# Mutating an antibody Fv against an Apibacter Rieske domain-containing protein

The target, a Rieske domain-containing protein from Apibacter (possibly one domain of it): MIKKNINLFLFFLIFSLFTHCTNGDKTISCFPNTSINVALDLGLPSNQNLASINGYVYVPAGPLSGTRGLIVINTSQGFVAYDRNAPHICPSESSTLEVVDDFYILCPDDGAQWLFNGQPIGDKAAGRPPKSYPAQLIGNMVYINYN

The starting Fv: VH: QVQLVQSGAEVKKPGASVKVSCKASGYTFSGYALSWVRQAPGQGLEWMGVIASKNYTKYAQKLQGRVTMTTDTSTSTAYMELRSLRSDDTAVYYCARIESSPFDVWGQGTTVTVSS VL: DIQMTQSPSSLSASVGDRVTITCRASEDVSKKQSWYQQKPGKAPKLLIYAASTLGTGVPSRFSGSGSGTDFTLTISSLQPEDFATYYCQQTKNFRTFGQGTKLEIK

Co-folded model of the target and the binder:
Amino acid sequence: MIKKNINLFLFFLIFSLFTHCTNGDKTISCFPNTSINVALDLGLPSNQNLASINGYVYVPAGPLSGTRGLIVINTSQGFVAYDRNAPHICPSESSTLEVVDDFYILCPDDGAQWLFNGQPIGDKAAGRPPKSYPAQLIGNMVYINYN
Amino acid sequence: QVQLVQSGAEVKKPGASVKVSCKASGYTFSGYALSWVRQAPGQGLEWMGVIASKNYTKYAQKLQGRVTMTTDTSTSTAYMELRSLRSDDTAVYYCARIESSPFDVWGQGTTVTVSS
Amino acid sequence: DIQMTQSPSSLSASVGDRVTITCRASEDVSKKQSWYQQKPGKAPKLLIYAASTLGTGVPSRFSGSGSGTDFTLTISSLQPEDFATYYCQQTKNFRTFGQGTKLEIK
């Protein structure tokens, strides 16, 4: 009885750790579920930073650009678009992601950080990258679409 | 207590290289980016660059090509190597941890003297 | 690079004085600005970040303000331990420091 209960308890502990550390849950449950439909004209002065590798712009919040807006980055691997809502903290002004040093992404609330490719620096975000959206350059326009 | 402890003073000749170490303790080393800053005698502070992870670095433009920053996670140690030393590279070299955006913890400094 | 210009380069003040040091960026850096204190032979110490947020353990007599290009460090009532050199820093890109402001006892 006692030996059997210890083994079952140990099994639940191991199972709990695995479910804590699994899988493809990329954002927390309070993360906003928004449609994204944004077009950025690289010819406009406001988007001029996107012409350079590691250049970025903020897209303001709106009905089709997320509740906190977007960060759009011209990386050496192509354009990426990230939701400015942090993936690991419920939305607030203090958890809105920002770019630092034109080099990495920061959550001001807790200091969580990411490379521009979405890879976490350290473990403050529990392995969660920023929520990304498809971004495509066609002609002189960057299109960001998500449903 | 978060601490950064740097290697000792160095005297070098022009054309040589120097490699300064910065050993971290009291925190998860891989969870923070780390910068190097130098200060020539009687002068202000000059940012040299940042390392966020292995091979993820950004250097000050005037030092590009002469500086290399690396880390060894197994020893919680950062390194800064400056090559082709000149007399105007004589300075105190600091490592500093980046917490969010500021440098919240600094090493004690390493004096590097470049003289013939 | 973004240039940070501090004013004044030096000043003399007495214990109890209110001291103001300014810093101007050559371009808009938003609130991406910090202040550091450095005493001779010592590493710099963080005072203010994000233009106005106090660093951990920094006395409340220190305050920072500004956004964009113009930033101010204020010490409301100068203490003996505040005689030092003060540096501003922009953290937008390629982090540059001001030339420093030396605060001396009068």

All structures and outcomes here were computed, not measured. Numbering runs sequentially along each chain; antibody residues are marked VH or VL, and all others belong to the target.

The site spanned strands and loops from roughly E98 to K124. Initially, CDR-H2 lay against F103 and L115, CDR-H3 reached Y104, L106 and K124, and CDR-L3 met the acidic loop residues D101 and D102. Each round started from the running best.

## Round 1: VL N to D at position 93

VL N93, in CDR-L3, hydrogen-bonded to D102 and rested against it. With aspartate there, the Fv's predicted hold loosened greatly. No reliable pose emerged, and the mutation was dropped. Trading a hydrogen-bond donor for a negative charge probably caused repulsion from the acidic loop.

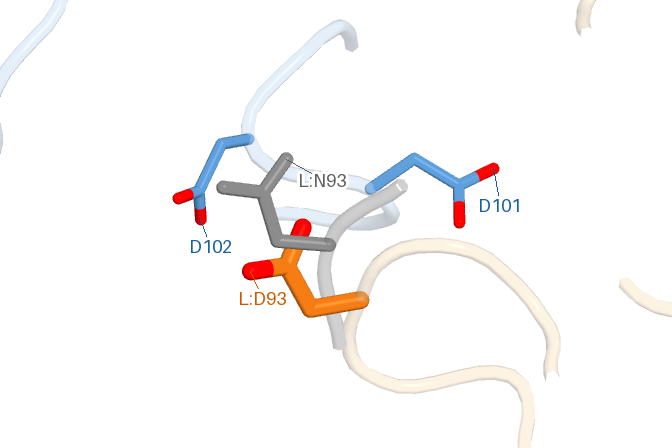
VL N to D at position 93 near D101 and D102, with the old side chain gray, the new one orange and target residues blue. Dashes in these pictures mark polar contacts in a single prediction; some don't hold up in repeat predictions, and the text doesn't count them.

## Round 2: VL F to L at position 94

VL F94, also in CDR-L3, had no consistent target contact. Against the running best, the leucine variant roughly tied on predicted affinity and was not kept. Leucine grazed D101, and VL R95 gained a hydrogen bond to Y104, neither to evident benefit.

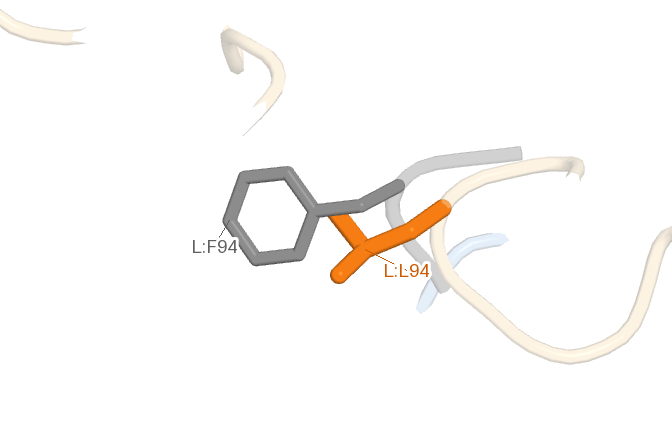
VL F to L at position 94, with no target residue close enough to draw.

## Round 3: VH K to H at position 58

VH K58, in CDR-H2, lay against F103 and hydrogen-bonded to the D101 backbone. The histidine variant was predicted to bind far more weakly and was discarded. It had no dependable pose. Shorter and mostly neutral, histidine probably lacked lysine's reach and its attraction to the acidic loop.

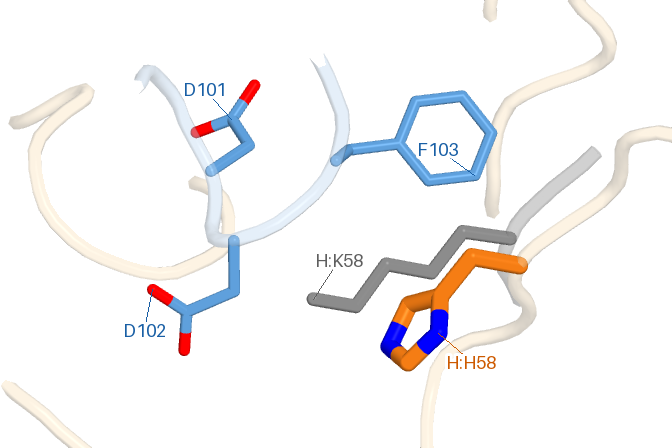
VH K to H at position 58, beside D101, D102 and F103.

## Round 4: VH I to E at position 98

VH I98, in CDR-H3, only brushed Y104 and Q113. With glutamate, computed binding strength shrank sharply, so isoleucine stayed. The complex could not be modelled reliably. The charge may have been poorly accommodated near D101, or isoleucine may have supported the loop's shape.

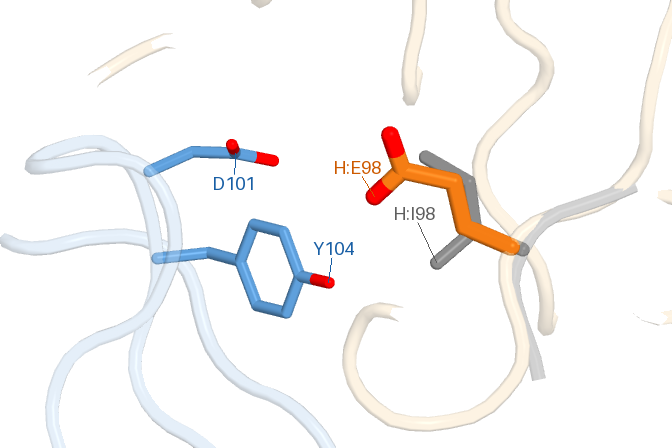
VH I to E at position 98, laid onto the earlier design's pose, with D101 and Y104.

## Round 5: VH Y to T at position 32 and S to D at position 100

VH Y32, in CDR-H1, grazed I121 and K124. VH S100, in CDR-H3, touched L106 and hydrogen-bonded through its backbone to Y104. With both mutations present, the modelled grip loosened greatly, and neither was kept. No convincing pose remained. Losing the aromatic ring or adding a charge near D110 could each have been responsible.

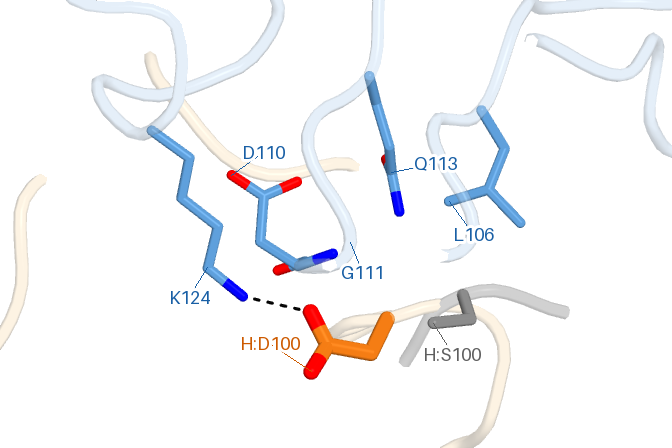
VH S to D at position 100, with L106, D110, G111, Q113 and K124.

## Round 6: VH P to W at position 102

VH P102, in CDR-H3, made no lasting target contact. The tryptophan variant won on predicted affinity and became the running best. Tryptophan made no lasting contact either, but VL K32 gained a salt bridge to E98 and VL R95 a hydrogen bond to Y104. The benefit was probably indirect, perhaps through loop shape or packing between VH and VL.

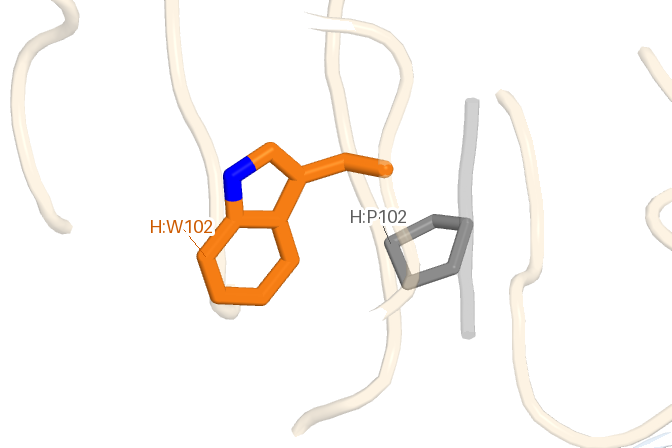
VH P to W at position 102, with no target residue within drawing range.

## Round 7: VH E to D at position 99

VH E99, in CDR-H3, formed a salt bridge with K124. The aspartate variant was expected to bind more weakly than the running best, so glutamate remained. The bridge survived, leaving the loss unexplained by contacts alone; the shorter side chain may have strained its geometry.

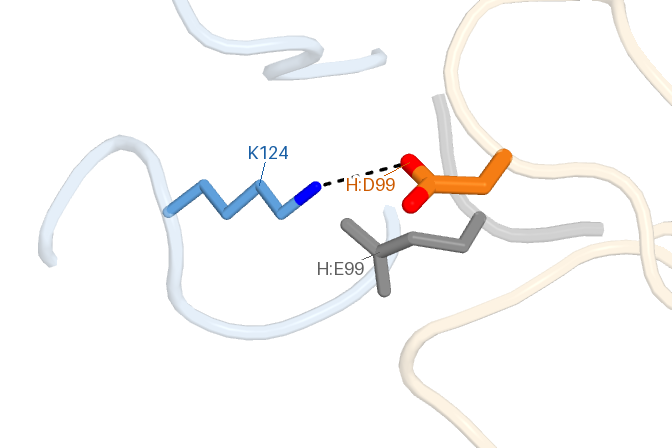
VH E to D at position 99, opposite K124.

## Round 8: VL R to Y at position 95

VL R95, in CDR-L3, lay against D101, formed a salt bridge with it and hydrogen-bonded to Y104. For the tyrosine variant, predicted binding strength fell steeply, and it was set aside. Its placement was uncertain, probably because neutral tyrosine could not pair with the charge of D101.

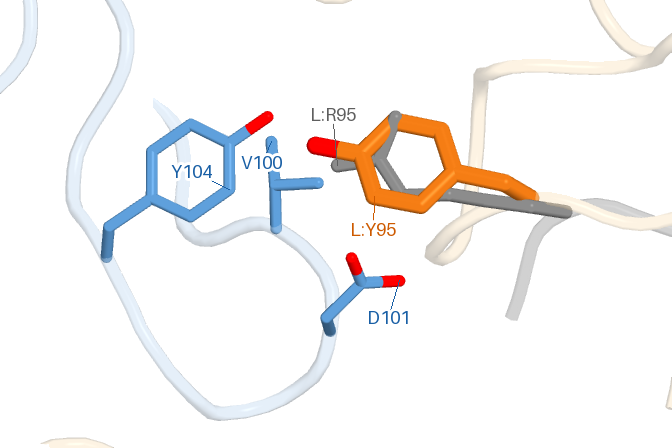
VL R to Y at position 95, superposed on the earlier design's pose, with V100, D101 and Y104.

## Round 9: VH Y to E at position 56

VH Y56, in CDR-H2, rested on F103 and L115 and hydrogen-bonded to the backbones of F103 and F116. With glutamate, the predicted hold tightened greatly, giving a new running best. Glutamate kept the packing but lost those hydrogen bonds, while framework residue VH W47 gained contact with D101, and VL F94 with D102. Removing the bulky ring may have let the Fv settle closer to the acidic loop.

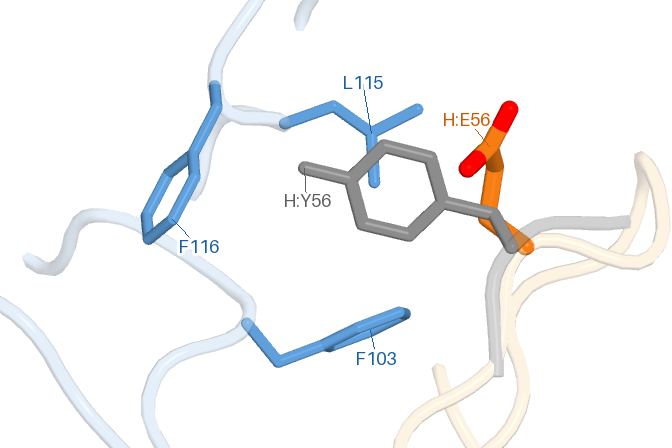
VH Y to E at position 56, with F103, L115 and F116.

## Round 10: VH S to Y at position 100

The backbone of VH S100 now hydrogen-bonded to both Y104 and Q113. The tyrosine variant lost heavily on predicted affinity and was dropped. It kept those bonds, touched L106, P108, D110 and G111, and hydrogen-bonded to the P108 backbone. VL N93 and VL F94 gained hydrogen bonds to D101, but VL R95 no longer packed against it. Despite the added contacts, the ring may have crowded the interface.

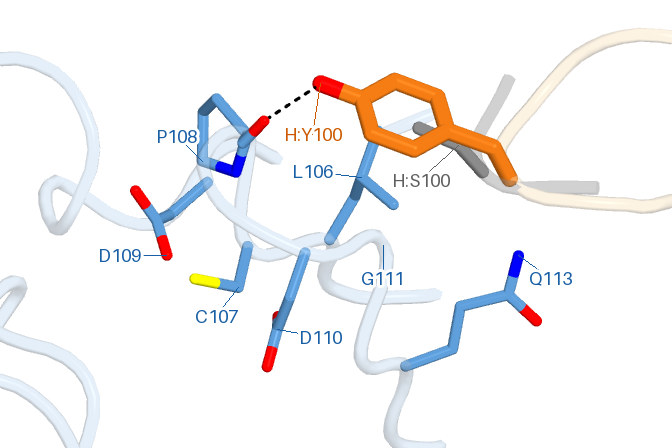
VH S to Y at position 100, with L106, C107, P108, D109, D110, G111 and Q113.

## Round 11: VH S to Y at position 100 and S to A at position 101

Next to VH S100 and its backbone bonds, VH S101 lightly touched V100, Y104 and L106. This double mutant was predicted to bind far more weakly than the running best and was discarded. Tyrosine packed as before, now bonding to the D110 backbone, while alanine grazed Y104 and L106. Round 10 suggested that tyrosine alone could account for the loss.

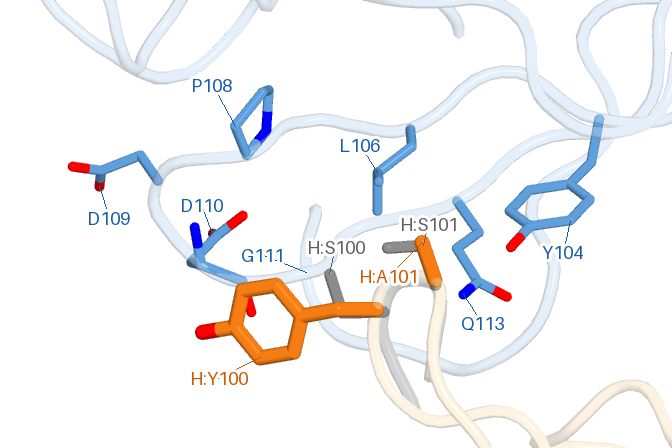
VH S to Y at position 100 and S to A at position 101, with Y104, L106, P108, D109, D110, G111 and Q113.

## Round 12: VL F to L at position 94

Unlike in round 2, VL F94 now rested against D101 and D102. For the leucine variant, computed binding strength stayed about level, and phenylalanine was retained. Leucine made the same contacts, suggesting that an aromatic ring was unnecessary.

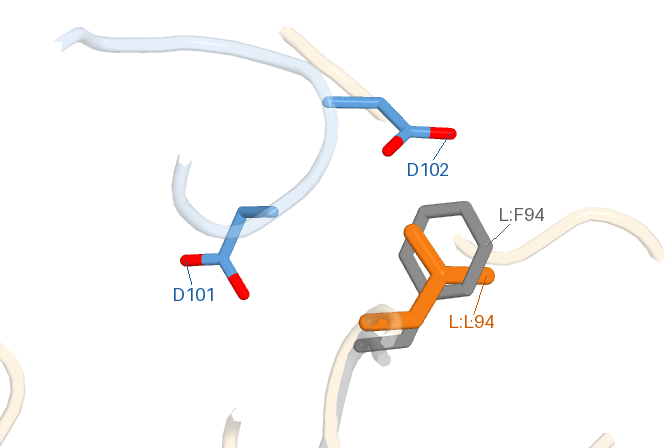
VL F to L at position 94, beside D101 and D102.

## Round 13: VH A to V at position 52

VH A52, in CDR-H2, sat against F103. With valine present, the modelled hold loosened greatly, so alanine stayed. Valine also reached Y104 and I121, but the pose shifted. VH Y32 gained a hydrogen bond to K124 and VH K58 one to the D101 backbone, while VH S100 lost both backbone bonds and VH W47 left D101. The branched side chain probably acted as a wedge.

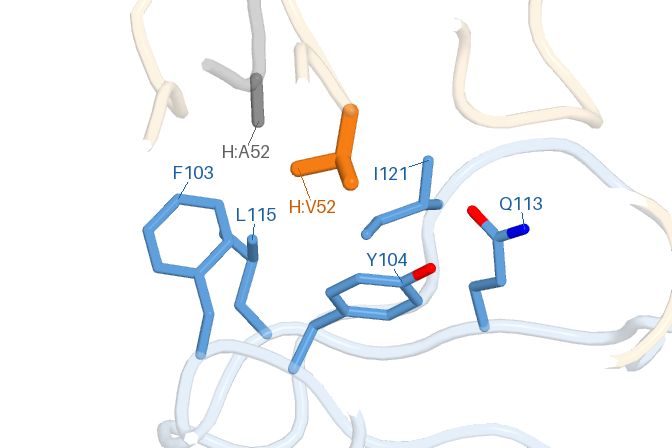
VH A to V at position 52, with F103, Y104, Q113, L115 and I121.

## Round 14: VL R to S at position 95

VL R95 still engaged D101 and Y104. Against the running best, the serine variant lost badly on predicted affinity and was not kept. No trustworthy pose was found. Small and large neutral replacements had now fared alike, suggesting that arginine's charge and reach mattered.

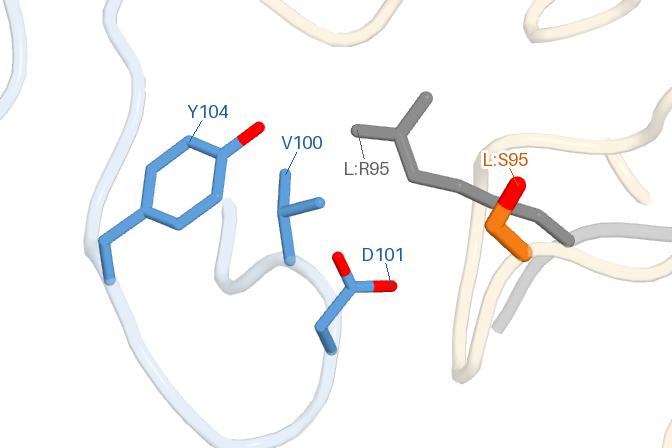
VL R to S at position 95, with V100, D101 and Y104.

## Round 15: VH S to M at position 100

VH S100 still bound Y104 and Q113 through its backbone. The methionine variant was expected to bind far more weakly and was dropped. It lacked a reliable pose. Like tyrosine, even flexible methionine may have been too large here.

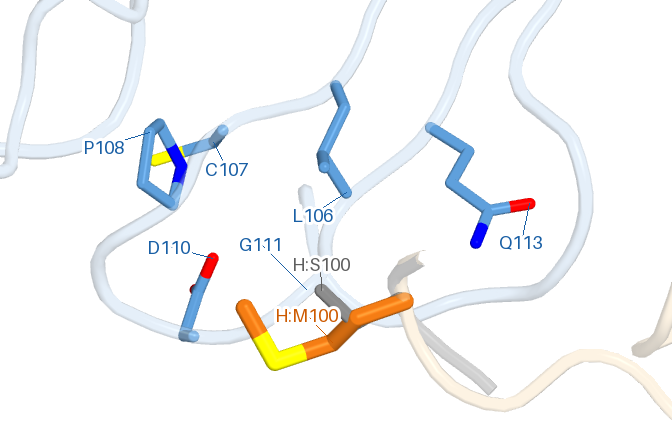
VH S to M at position 100, with L106, C107, P108, D110, G111 and Q113.

## Round 16: VH I to K at position 98

VH I98 remained in marginal contact with Y104 and Q113. For the lysine variant, predicted binding strength dropped sharply, and isoleucine was retained. The pose was again uncertain. Since both charges had fared poorly, a need for hydrophobic packing seemed likelier than repulsion from D101 alone.

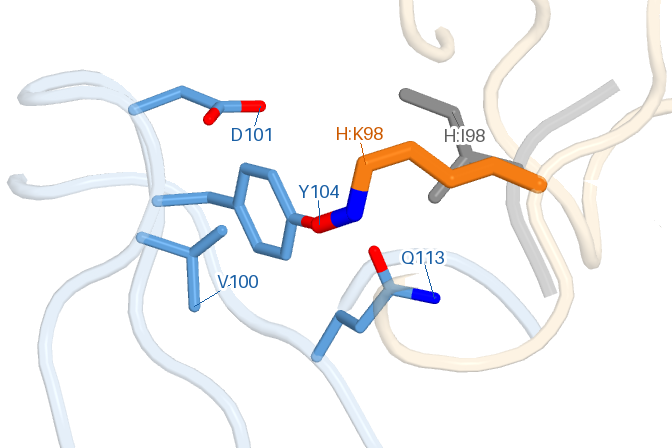
VH I to K at position 98, with V100, D101, Y104 and Q113.

## Round 17: VH A to L at position 33 and S to A at position 101

VH A33, in CDR-H1, just reached I121, and VH S101 brushed V100, Y104 and L106. With both mutations, the predicted hold tightened, making this the running best. Leucine packed against F103, Y104 and I121, while alanine grazed Y104 and L106. Better coverage of that hydrophobic patch was a plausible reason, but neither mutation was tested alone.

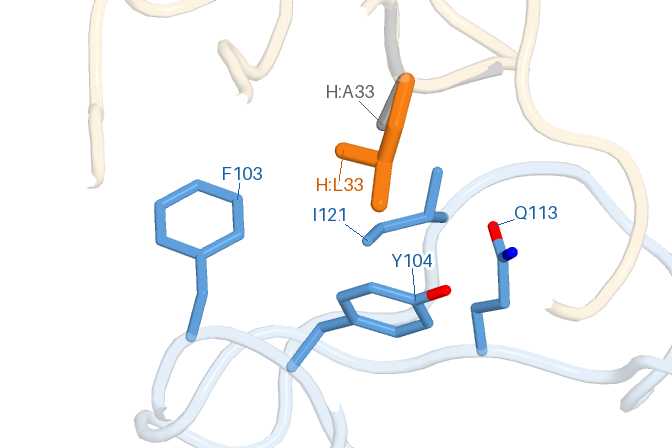
VH A to L at position 33, with F103, Y104, Q113 and I121.

## The resulting design

The best design overall carried four VH mutations: A to L at position 33, Y to E at position 56, S to A at position 101 and P to W at position 102. Its interface was confidently modelled, and its predicted binding was far stronger than at the start.

Its sequence: VH: QVQLVQSGAEVKKPGASVKVSCKASGYTFSGYLLSWVRQAPGQGLEWMGVIASKNETKYAQKLQGRVTMTTDTSTSTAYMELRSLRSDDTAVYYCARIESAWFDVWGQGTTVTVSS VL: DIQMTQSPSSLSASVGDRVTITCRASEDVSKKQSWYQQKPGKAPKLLIYAASTLGTGVPSRFSGSGSGTDFTLTISSLQPEDFATYYCQQTKNFRTFGQGTKLEIK

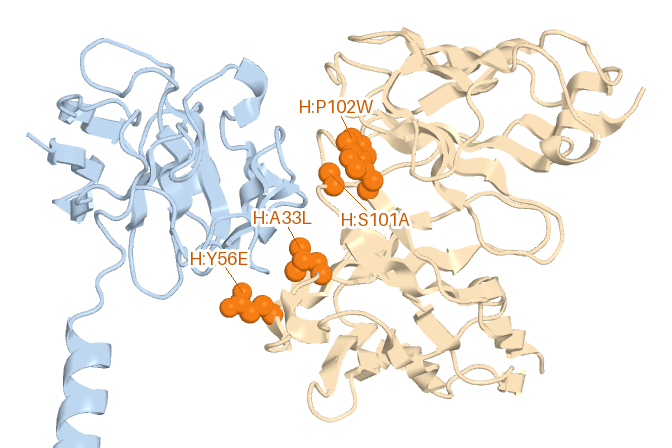
The final complex, with the target pale blue, the Fv pale orange and side chains that differ from the start as orange spheres.

## What this target wants

The predictions favored close packing around F103, supplied by VH L33, V50, A52, E56 and K58. Flanking charges paired VL R95 with D101, VL K32 with E98 and VH E99 with K124, where glutamate beat aspartate. VH W47 and VL F94 rested on the acidic loop, with leucine equally acceptable at VL 94.

They also favored small residues at VH 52 and VH 100, preserving the latter's backbone bonds to Y104 and Q113, and hydrophobic isoleucine at VH 98. Glutamate was preferred to tyrosine at VH 56, and tryptophan to proline at VH 102, away from direct contact.

They argued against an acid at VL 93, either charge at VH 98, histidine at VH 58, neutral replacements for VL R95, and added bulk at VH 52 or VH 100, even when it brought more contacts.